# Reading an exposed phenylalanine: an antibody against a phage protein

A phenylalanine sits on an exposed loop of this small phage protein from Slashvirus, where a water-shy ring is unusually available to a binder. Beside it lies a helix bearing a tyrosine, and beyond that a second helix with greasy and positively charged side chains. This post follows an antibody Fv, a paired heavy and light variable domain, as edits were tried on that surface.

Target sequence: MRMINMKTIIDTIKEETKTFIAVNGHKPDTVALGAIQRQAIKEYLKTCTFTSDKMLESNVICGLKIVEAITPDQVSVYKELW

Starting antibody: VH: QVQLVQSGAEVKKPGSSVKVSCKASGGTLDLSAVSWVRQAPGQGLEWMGWILFFFRITNYAQKFQGRVIITADESSNTAYMELNSLKSEDTAVYYCAKFEQDDSYDIDKNRFKGKAIWGQGTMVTVSS VL: DIVLTQTPLSLPVSLGDQASISCRSSQSLTAGRGGSLLHWYLQKPGQSPKLLIYKFSNRASGVPDRFSGSGSGTDFTLKISRVEAEDLGVYFCSQDSSSGTITFGAGTKLELK

Modelled complex:
Amino acid sequence: MRMINMKTIIDTIKEETKTFIAVNGHKPDTVALGAIQRQAIKEYLKTCTFTSDKMLESNVICGLKIVEAITPDQVSVYKELW
Amino acid sequence: QVQLVQSGAEVKKPGSSVKVSCKASGGTLDLSAVSWVRQAPGQGLEWMGWILFFFRITNYAQKFQGRVIITADESSNTAYMELNSLKSEDTAVYYCAKFEQDDSYDIDKNRFKGKAIWGQGTMVTVSS
Amino acid sequence: DIVLTQTPLSLPVSLGDQASISCRSSQSLTAGRGGSLLHWYLQKPGQSPKLLIYKFSNRASGVPDRFSGSGSGTDFTLKISRVEAEDLGVYFCSQDSSSGTITFGAGTKLELK
Repeated sequence: MRMINMKTIIDTIKEETKTFIAVNGHKPDTVALGAIQRQAIKEYLKTCTFTSDKMLESNVICGLKIVEAITPDQVSVYKELW
Repeated sequence: QVQLVQSGAEVKKPGSSVKVSCKASGGTLDLSAVSWVRQAPGQGLEWMGWILFFFRITNYAQKFQGRVIITADESSNTAYMELNSLKSEDTAVYYCAKFEQDDSYDIDKNRFKGKAIWGQGTMVTVSS
Repeated sequence: DIVLTQTPLSLPVSLGDQASISCRSSQSLTAGRGGSLLHWYLQKPGQSPKLLIYKFSNRASGVPDRFSGSGSGTDFTLKISRVEAEDLGVYFCSQDSSSGTITFGAGTKLELK
């Protein structure tokens, strides 16, 4: 089984964002990511040449705030209420 | 294909601030690290900091910590560098640069593809 | 931080000469996870720097095979087997550390004698 790659995650977020805007008429600000996506982001940041000795953590991707989703492979965008 | 286009030259007084933009065209800054590097007249290259664009993670050179702010605007595909409390010694050409990286998560530890793209440079003159 | 010391600072040549530029680091540079990477750039007058060699010895796209990078540990060398007029300018070595810092050597000016 191949690990999910960062391009797939980003393309999924962009597509979900496009659909969200079409349905709602405004941009999302948050993405709920399942454990699979969050682990892939962690592994990606670990393998960047700038971060191999430091563990970078990010609470943002594609300009969206990351929140944890219960479903392991979830990618869902939304706008948080105030 | 990606080009980095920077904002125009600026003349500033000591104590003021400058904000230089770096817009990508023909591609995106998505997974890129965007570095800012300056070069004083007749001098070598000096790294100021970088930003991981989509993650908004920054790292600044110690010399500029507290004076430099590097930001990203994902919607306009633009990175910014702001330098505060300008001195005459800050007179330089300011460059943005990005490295092309493999977007794959596969176990390949070598993500740099041997292609680097530099903006055209922005002259900032601080008159003493 | 890692300091890169380039020698010579000025290298006068005739066209067709072989040229060799040295970059010495204050700490050992190693490839792979947790290591620091060494690169070479050329900056021609009035231009932005351009990548020549990345990760010690790999030629960037479009760079002629007369350019080669070698070395390990603390000592690194850029060689030009046969200098052409388009090769004139200032050569910088650089490193990007595993902690995310970038440093440059002071530069070596390759110029006609």

Residues are numbered sequentially along each chain, not by an antibody scheme. The phenylalanine is target Phe50, and the tyrosine is target Tyr44. In the starting model, heavy-chain Ala33, Trp50 and Phe99 lay against Phe50, as did light-chain Asp96 and Ile102. Heavy-chain Phe54 and Phe55, in the second CDR loop, reached toward the helices, while heavy-chain Asp30 paired its negative charge with target Lys14.

Every structure here is a computer model, and every binding outcome is a prediction from scoring such models, not a measurement. Each design is compared with the reference, meaning the best design so far.

## Heavy F55E

The first edit, F55E in the second heavy-chain CDR, is expected to reduce affinity greatly, so the reference stayed as it was. Phe55 had nestled among target Met6, Ile41, Tyr44, Leu45, Ser58 and Ile61, and its backbone hydrogen-bonded to Ser58. With Glu55, the model no longer placed the residue reliably. A likely reason is that a negative charge is costly among so many greasy neighbours.

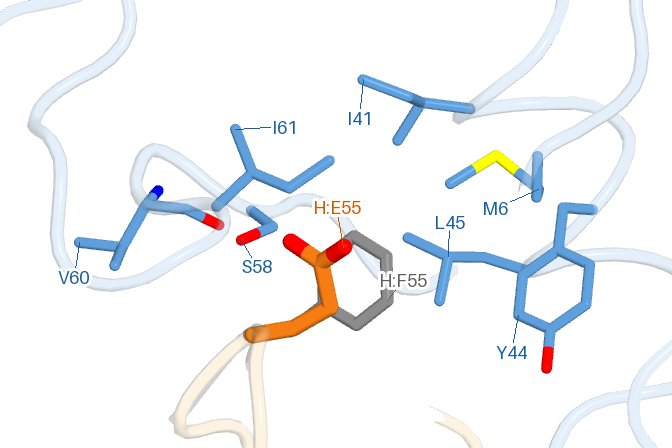
Heavy F55E laid onto the earlier design's pose, with the old side chain gray, the new one orange and target residues including Met6, Tyr44, Leu45 and Ile61 blue. These views use one predicted model apiece and draw its polar contacts as dashes; only those that persist from model to model count as bonds in the text.

## Heavy Q101R with light G34Q

This design paired Q101R in the third heavy-chain CDR with G34Q in the first light-chain CDR. The modelled interface deteriorated badly, and neither edit was kept. Gln101 had only grazed target Tyr44, while the backbone of Gly34 had hydrogen-bonded to target Ser52. Neither new residue settled into a trustworthy position. Gln34 adds a side chain where glycine has none, which may have crowded the loop, but the pair cannot be separated.

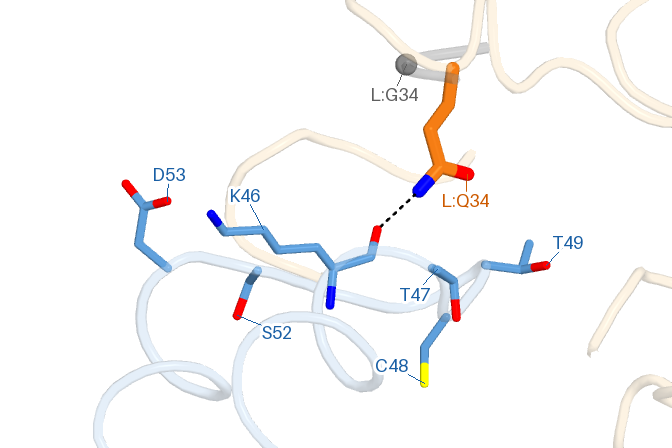
Light G34Q near target Thr47, Cys48, Thr49 and Ser52.

## Heavy Q101L with heavy K109Y

Here Q101L and K109Y changed two positions in the third heavy-chain CDR. Predicted affinity increased, and the design became the new reference. Leu101 lightly touched target Tyr44 and Cys48, and Tyr109 brushed Thr47, which Lys109 had not steadily reached. Nearby, the backbone of heavy-chain Asp102 gained a hydrogen bond to Tyr44, though Ile57 lost its contact with Leu56 and Tyr105 its contact with Ile4. Swapping polar or charged side chains for less polar ones may suit this patch, but the two edits share the credit.

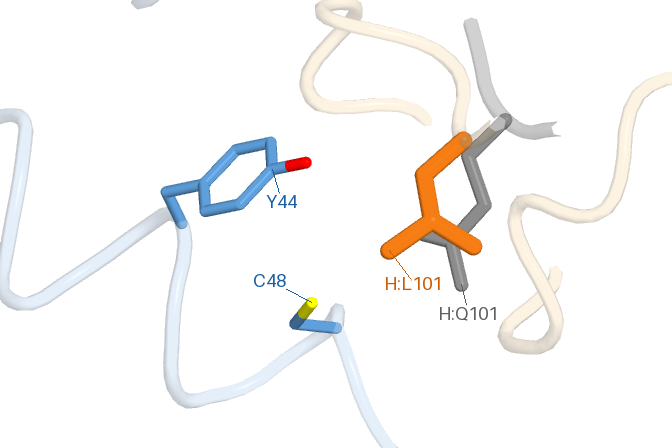
Heavy Q101L beside target Tyr44 and Cys48.

## Heavy Y109T with light G34T

Next came Y109T on the heavy chain and G34T on the light chain. Together they are expected to reduce affinity sharply, and the reference was unchanged. Tyr109 had made only a slight contact with target Thr47, and Gly34 no longer had a steady partner on the target. The model was unsure where either threonine belonged. Thr109 is much smaller than tyrosine and may have given up useful surface, yet the light-chain edit could equally be at fault.

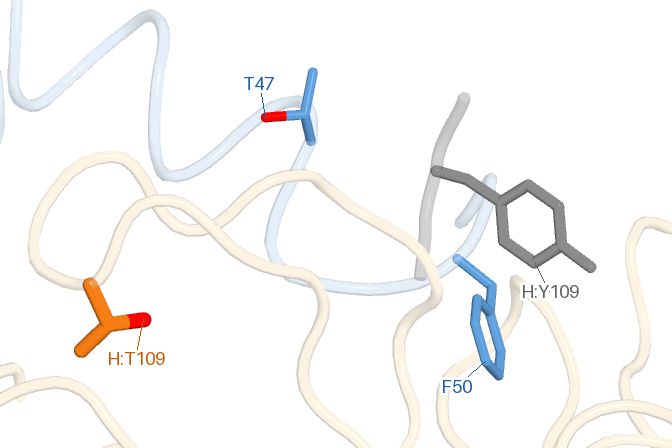
Heavy Y109T laid onto the earlier design's pose, near target Thr47 and Phe50.

## Heavy N110V

A single edit, N110V, sat next door in the same heavy-chain loop. Predicted affinity decreased by a wide margin, so Asn110 stayed. That is a large effect for a residue that had hardly met target Thr47, and the contacts alone do not account for it. Valine cannot form the side-chain hydrogen bonds that asparagine can, so lost polarity is a plausible contributor. The pose of Val110 was itself uncertain.

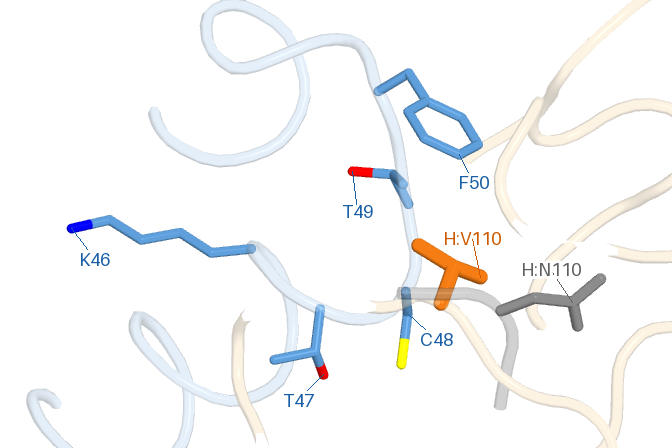
Heavy N110V near target Lys46, Thr47, Cys48, Thr49 and Phe50.

## Heavy F55Y

F55Y returned to the second heavy-chain CDR with a gentle-looking change: the same ring plus a hydroxyl. The modelled interface nonetheless deteriorated severely, and Phe55 remained in the reference. Its surroundings were still target Met6, Ile41, Tyr44, Leu45, Ser58 and Ile61, with the backbone hydrogen bond to Ser58 in place. Tyr55 had no dependable placement among them. The added polar group was probably unwelcome in so greasy a setting.

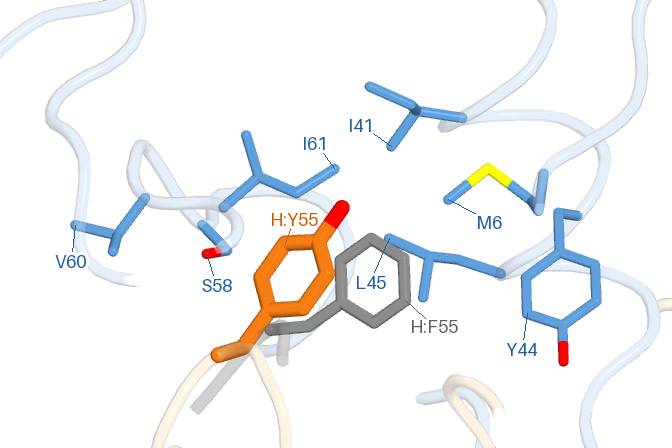
Heavy F55Y among target Met6, Ile41, Tyr44, Leu45, Ser58 and Ile61.

## Heavy F55W

With F55W, the same position received a larger aromatic side chain. This too is expected to reduce affinity greatly, and the design was set aside. Tryptophan keeps the aromatic character that Phe55 offered to target Met6, Tyr44 and Leu45, but the model could not position it with confidence. Its extra bulk may simply have been too much for the space.

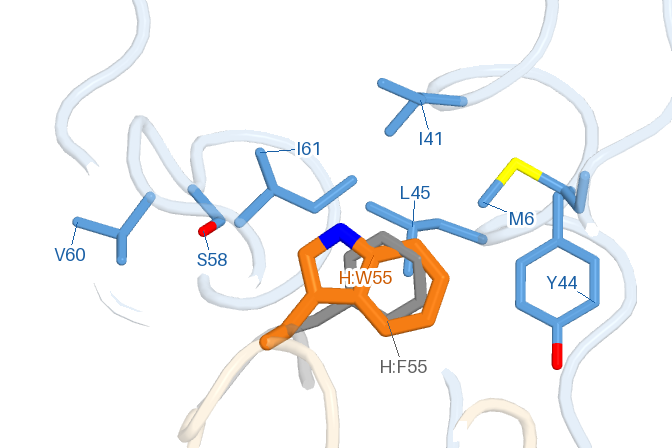
Heavy F55W among target Met6, Ile41, Tyr44, Leu45, Ser58 and Ile61.

## Heavy R111Y

R111Y replaced a positive charge near the end of the third heavy-chain CDR with an aromatic ring. Predicted affinity decreased, and Arg111 was retained. The arginine had lain against target Tyr44, Thr47 and Cys48, its side chain hydrogen-bonding to both the backbone and the side chain of Thr47. Tyr111 made only slight contacts with Cys48 and Thr49. Heavy-chain Asp102 also lost its bond to Tyr44, and Tyr105 lost contacts with Met3 and Ile4. Tyrosine probably could not replace arginine's long, charged, hydrogen-bonding side chain.

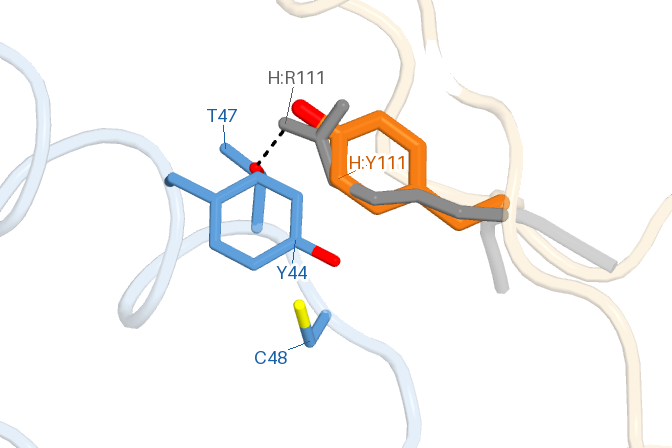
Heavy R111Y near target Tyr44, Thr47 and Cys48.

## Heavy L31V

L31V trimmed a greasy side chain in the first heavy-chain CDR. The modelled interface became worse, and the reference kept Leu31. That leucine had covered target Met6, Lys7, Ile10 and Tyr44, whereas Val31 just reached Tyr44. Neighbours were affected as well: the charge pairing between heavy-chain Asp30 and target Lys14 disappeared, as did framework contacts from Glu74 to Gly63 and Ser75 to Lys27. The shorter side chain likely left part of the helix surface uncovered.

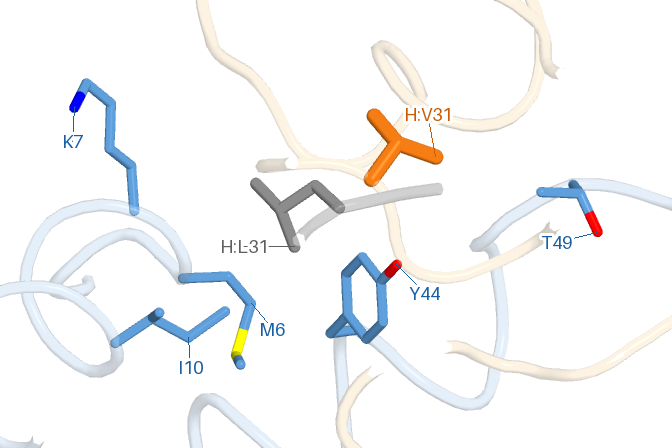
Heavy L31V over target Met6, Lys7, Ile10 and Tyr44.

## Light L37I

L37I exchanged one greasy residue for another of equal size in the first light-chain CDR. It is expected to enhance affinity, and it was carried forward in a new reference. Neither Leu37 nor Ile37 had a steady contact with the target. The one recorded gain was distant, a hydrogen bond from the side chain of heavy-chain Arg111 to the backbone of target Tyr44. The contacts do not really explain the improvement; a subtle shift in loop shape is possible.

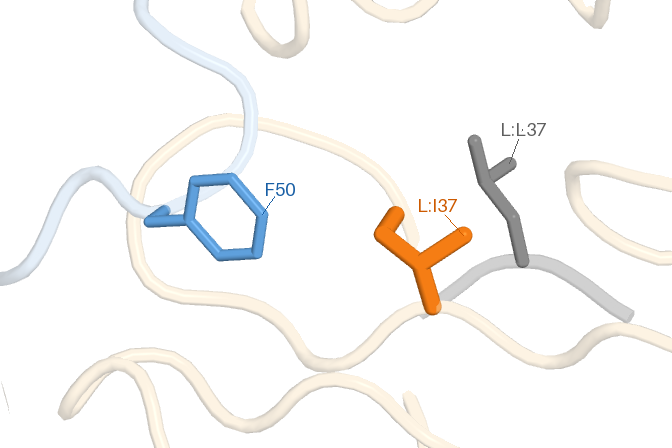
Light L37I, with target Phe50 shown nearby.

## Light S99T

S99T added one methyl group in the third light-chain CDR. Predicted affinity was essentially unchanged, so the reference stood. Ser99 had skimmed target Ser52, and Thr99 did the same. Both are small and carry a hydroxyl, which fits the flat result.

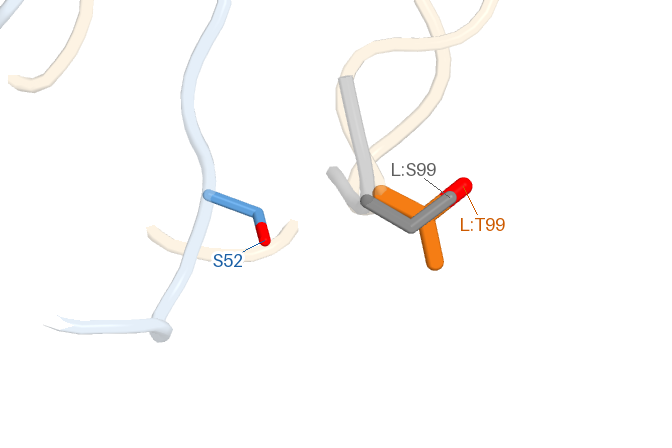
Light S99T near target Ser52.

## Heavy L52V with heavy R56F

This design combined L52V and R56F, both in the second heavy-chain CDR. Its modelled interface was far poorer, and both original residues stayed. Leu52 had rested on target Cys48 and Phe50, and Arg56 on Val60. Neither replacement had a reliable pose. Val52 offers less greasy surface than leucine, which may have weakened the hold near Phe50, but the loss cannot be assigned to either edit.

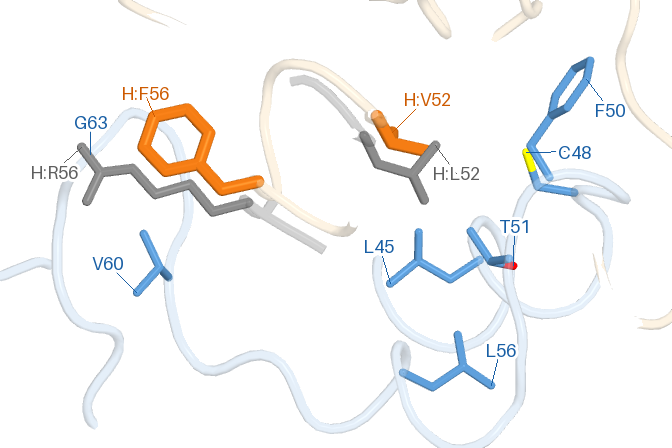
Heavy L52V and R56F near target Cys48, Phe50, Leu56 and Val60.

## Heavy F55V

F55V put a small greasy side chain where phenylalanine had been. Predicted affinity increased, and Val55 entered the reference. The edit gave up contacts with target Met6, Ile41, Tyr44, Leu45 and Ile61, keeping Ser58 and the backbone hydrogen bond to it. Meanwhile, neighbouring heavy-chain Phe54 gained Met6 and Tyr44 while losing Lys14 and Cys62, and Asp30 met Ile10. A smaller residue may have made room for Phe54 to cover the helices.

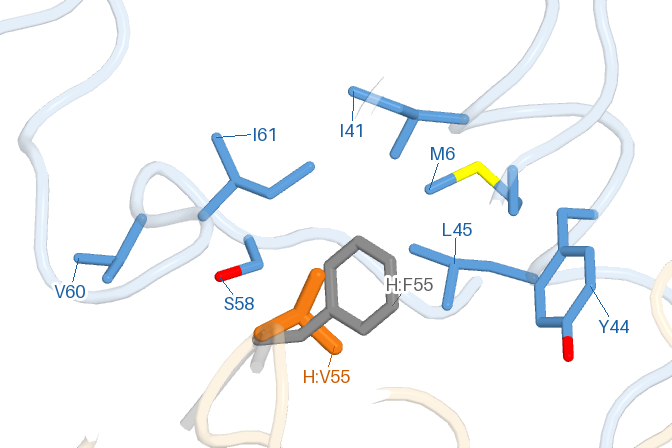
Heavy F55V near target Met6, Tyr44, Leu45, Ser58 and Ile61.

## Heavy L31V with heavy R111W

L31V was tried again, now joined by R111W. The pair is expected to reduce affinity drastically, and the reference did not move. Val31 only skimmed target Ile10 and Tyr44, losing Met6 and Lys7. Trp111 lay on Cys48 and Thr49 but gave up Tyr44 and the hydrogen bonds to Thr47, and heavy-chain Asn110 lost its backbone bond to Thr47 too. Tryptophan's bulk probably could not make up for arginine's polar contacts, though both edits may have contributed.

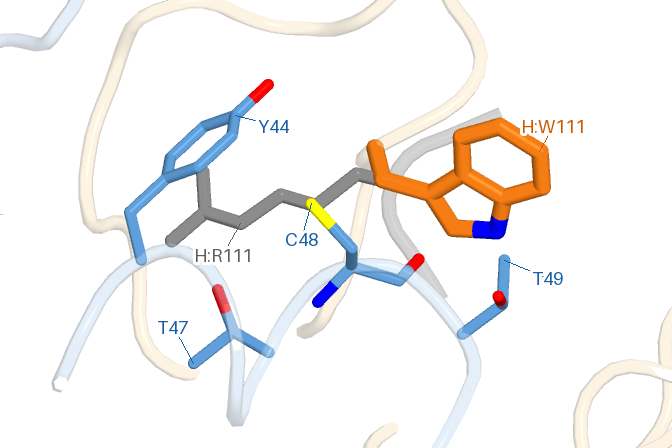
Heavy R111W near target Tyr44, Thr47, Cys48 and Thr49.

## Heavy I107L

I107L swapped two greasy residues of equal size in the third heavy-chain CDR. The prediction showed no meaningful change, and Ile107 was kept. Either residue just brushed target Thr47. The side chain of light-chain Arg33 gained a hydrogen bond to the backbone of target Lys46, without a visible benefit overall.

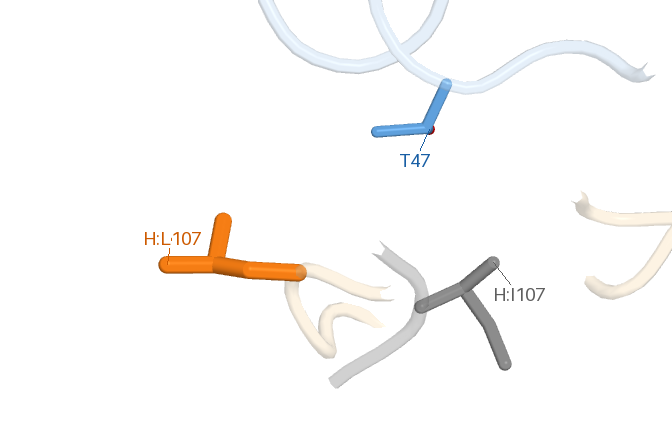
Heavy I107L beside target Thr47.

## Heavy Y105F with light S99I

The last design joined Y105F on the heavy chain to S99I on the light chain. Predicted affinity held about level, and neither edit was adopted. Tyr105 had touched target Arg2, Met3, Ile4 and Asn5, with side-chain hydrogen bonds to the backbones of Met3 and Asn5. Phe105 lost those bonds and Arg2 but kept the other contacts. Ile99, unlike Ser99, lay against Cys48 and Leu56. Greasy contact gained on one side may have offset polar contact lost on the other.

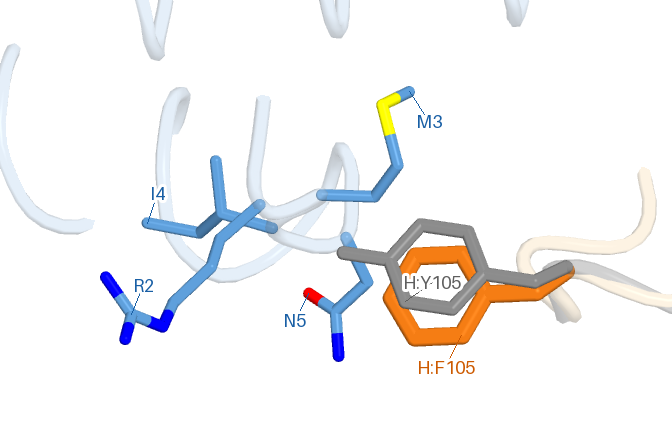
Heavy Y105F near target Arg2, Met3, Ile4 and Asn5.

## The final design

The overall best was the design that introduced F55V, which also carries heavy Q101L and K109Y and light L37I. It is predicted to bind far better than the starting antibody, and its modelled interface is a confident one.

Final antibody: VH: QVQLVQSGAEVKKPGSSVKVSCKASGGTLDLSAVSWVRQAPGQGLEWMGWILFFVRITNYAQKFQGRVIITADESSNTAYMELNSLKSEDTAVYYCAKFELDDSYDIDYNRFKGKAIWGQGTMVTVSS VL: DIVLTQTPLSLPVSLGDQASISCRSSQSLTAGRGGSILHWYLQKPGQSPKLLIYKFSNRASGVPDRFSGSGSGTDFTLKISRVEAEDLGVYFCSQDSSSGTITFGAGTKLELK

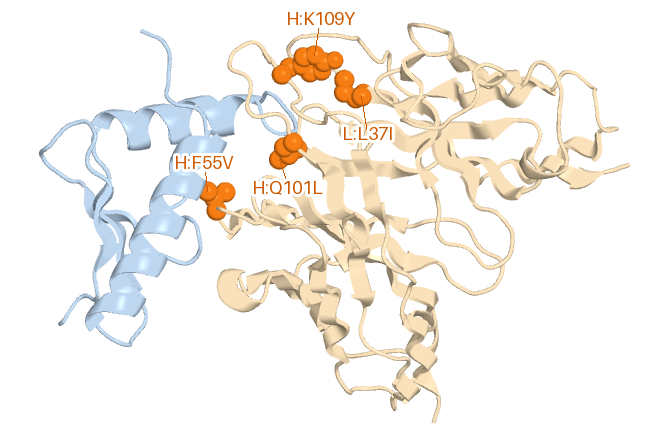
The whole final complex, with the target pale blue, the antibody pale orange and the side chains that differ from the start as orange spheres.

## What this target wants from a binder

The predictions favor a heavy chain that covers the helices with greasy side chains and grips the neighbouring loop with polar ones. At heavy-chain 31, leucine suits target Met6, Ile10 and Tyr44 better than the shorter valine. Position 55 calls for something small and greasy: valine surpassed phenylalanine, while glutamate, tyrosine and tryptophan all fared much worse. Next to it, Phe54 does the broad covering, and Asp30 offers a negative charge to Lys14.

Around target Thr47, arginine at heavy-chain 111 is favored for its hydrogen bonds. Tyrosine was worse there, and tryptophan failed alongside a second edit. Asn110 is best left alone, since valine was costly; in the final model it bonds to Thr47 and Thr49.

Other lessons are softer. Leucine at heavy-chain 101 and tyrosine at 109 helped as a pair. Leu52 and Arg56 are safer kept, although they were only changed together. Light-chain Gly34 looks risky to replace, but both attempts came with a heavy-chain edit. Light-chain 99 and heavy-chain 107 appear tolerant of similar residues, and light-chain L37I helped for reasons the contacts leave open. Above all, avoid charge, added polarity or extra bulk at heavy-chain 55, and avoid trading away the polar grip on Thr47.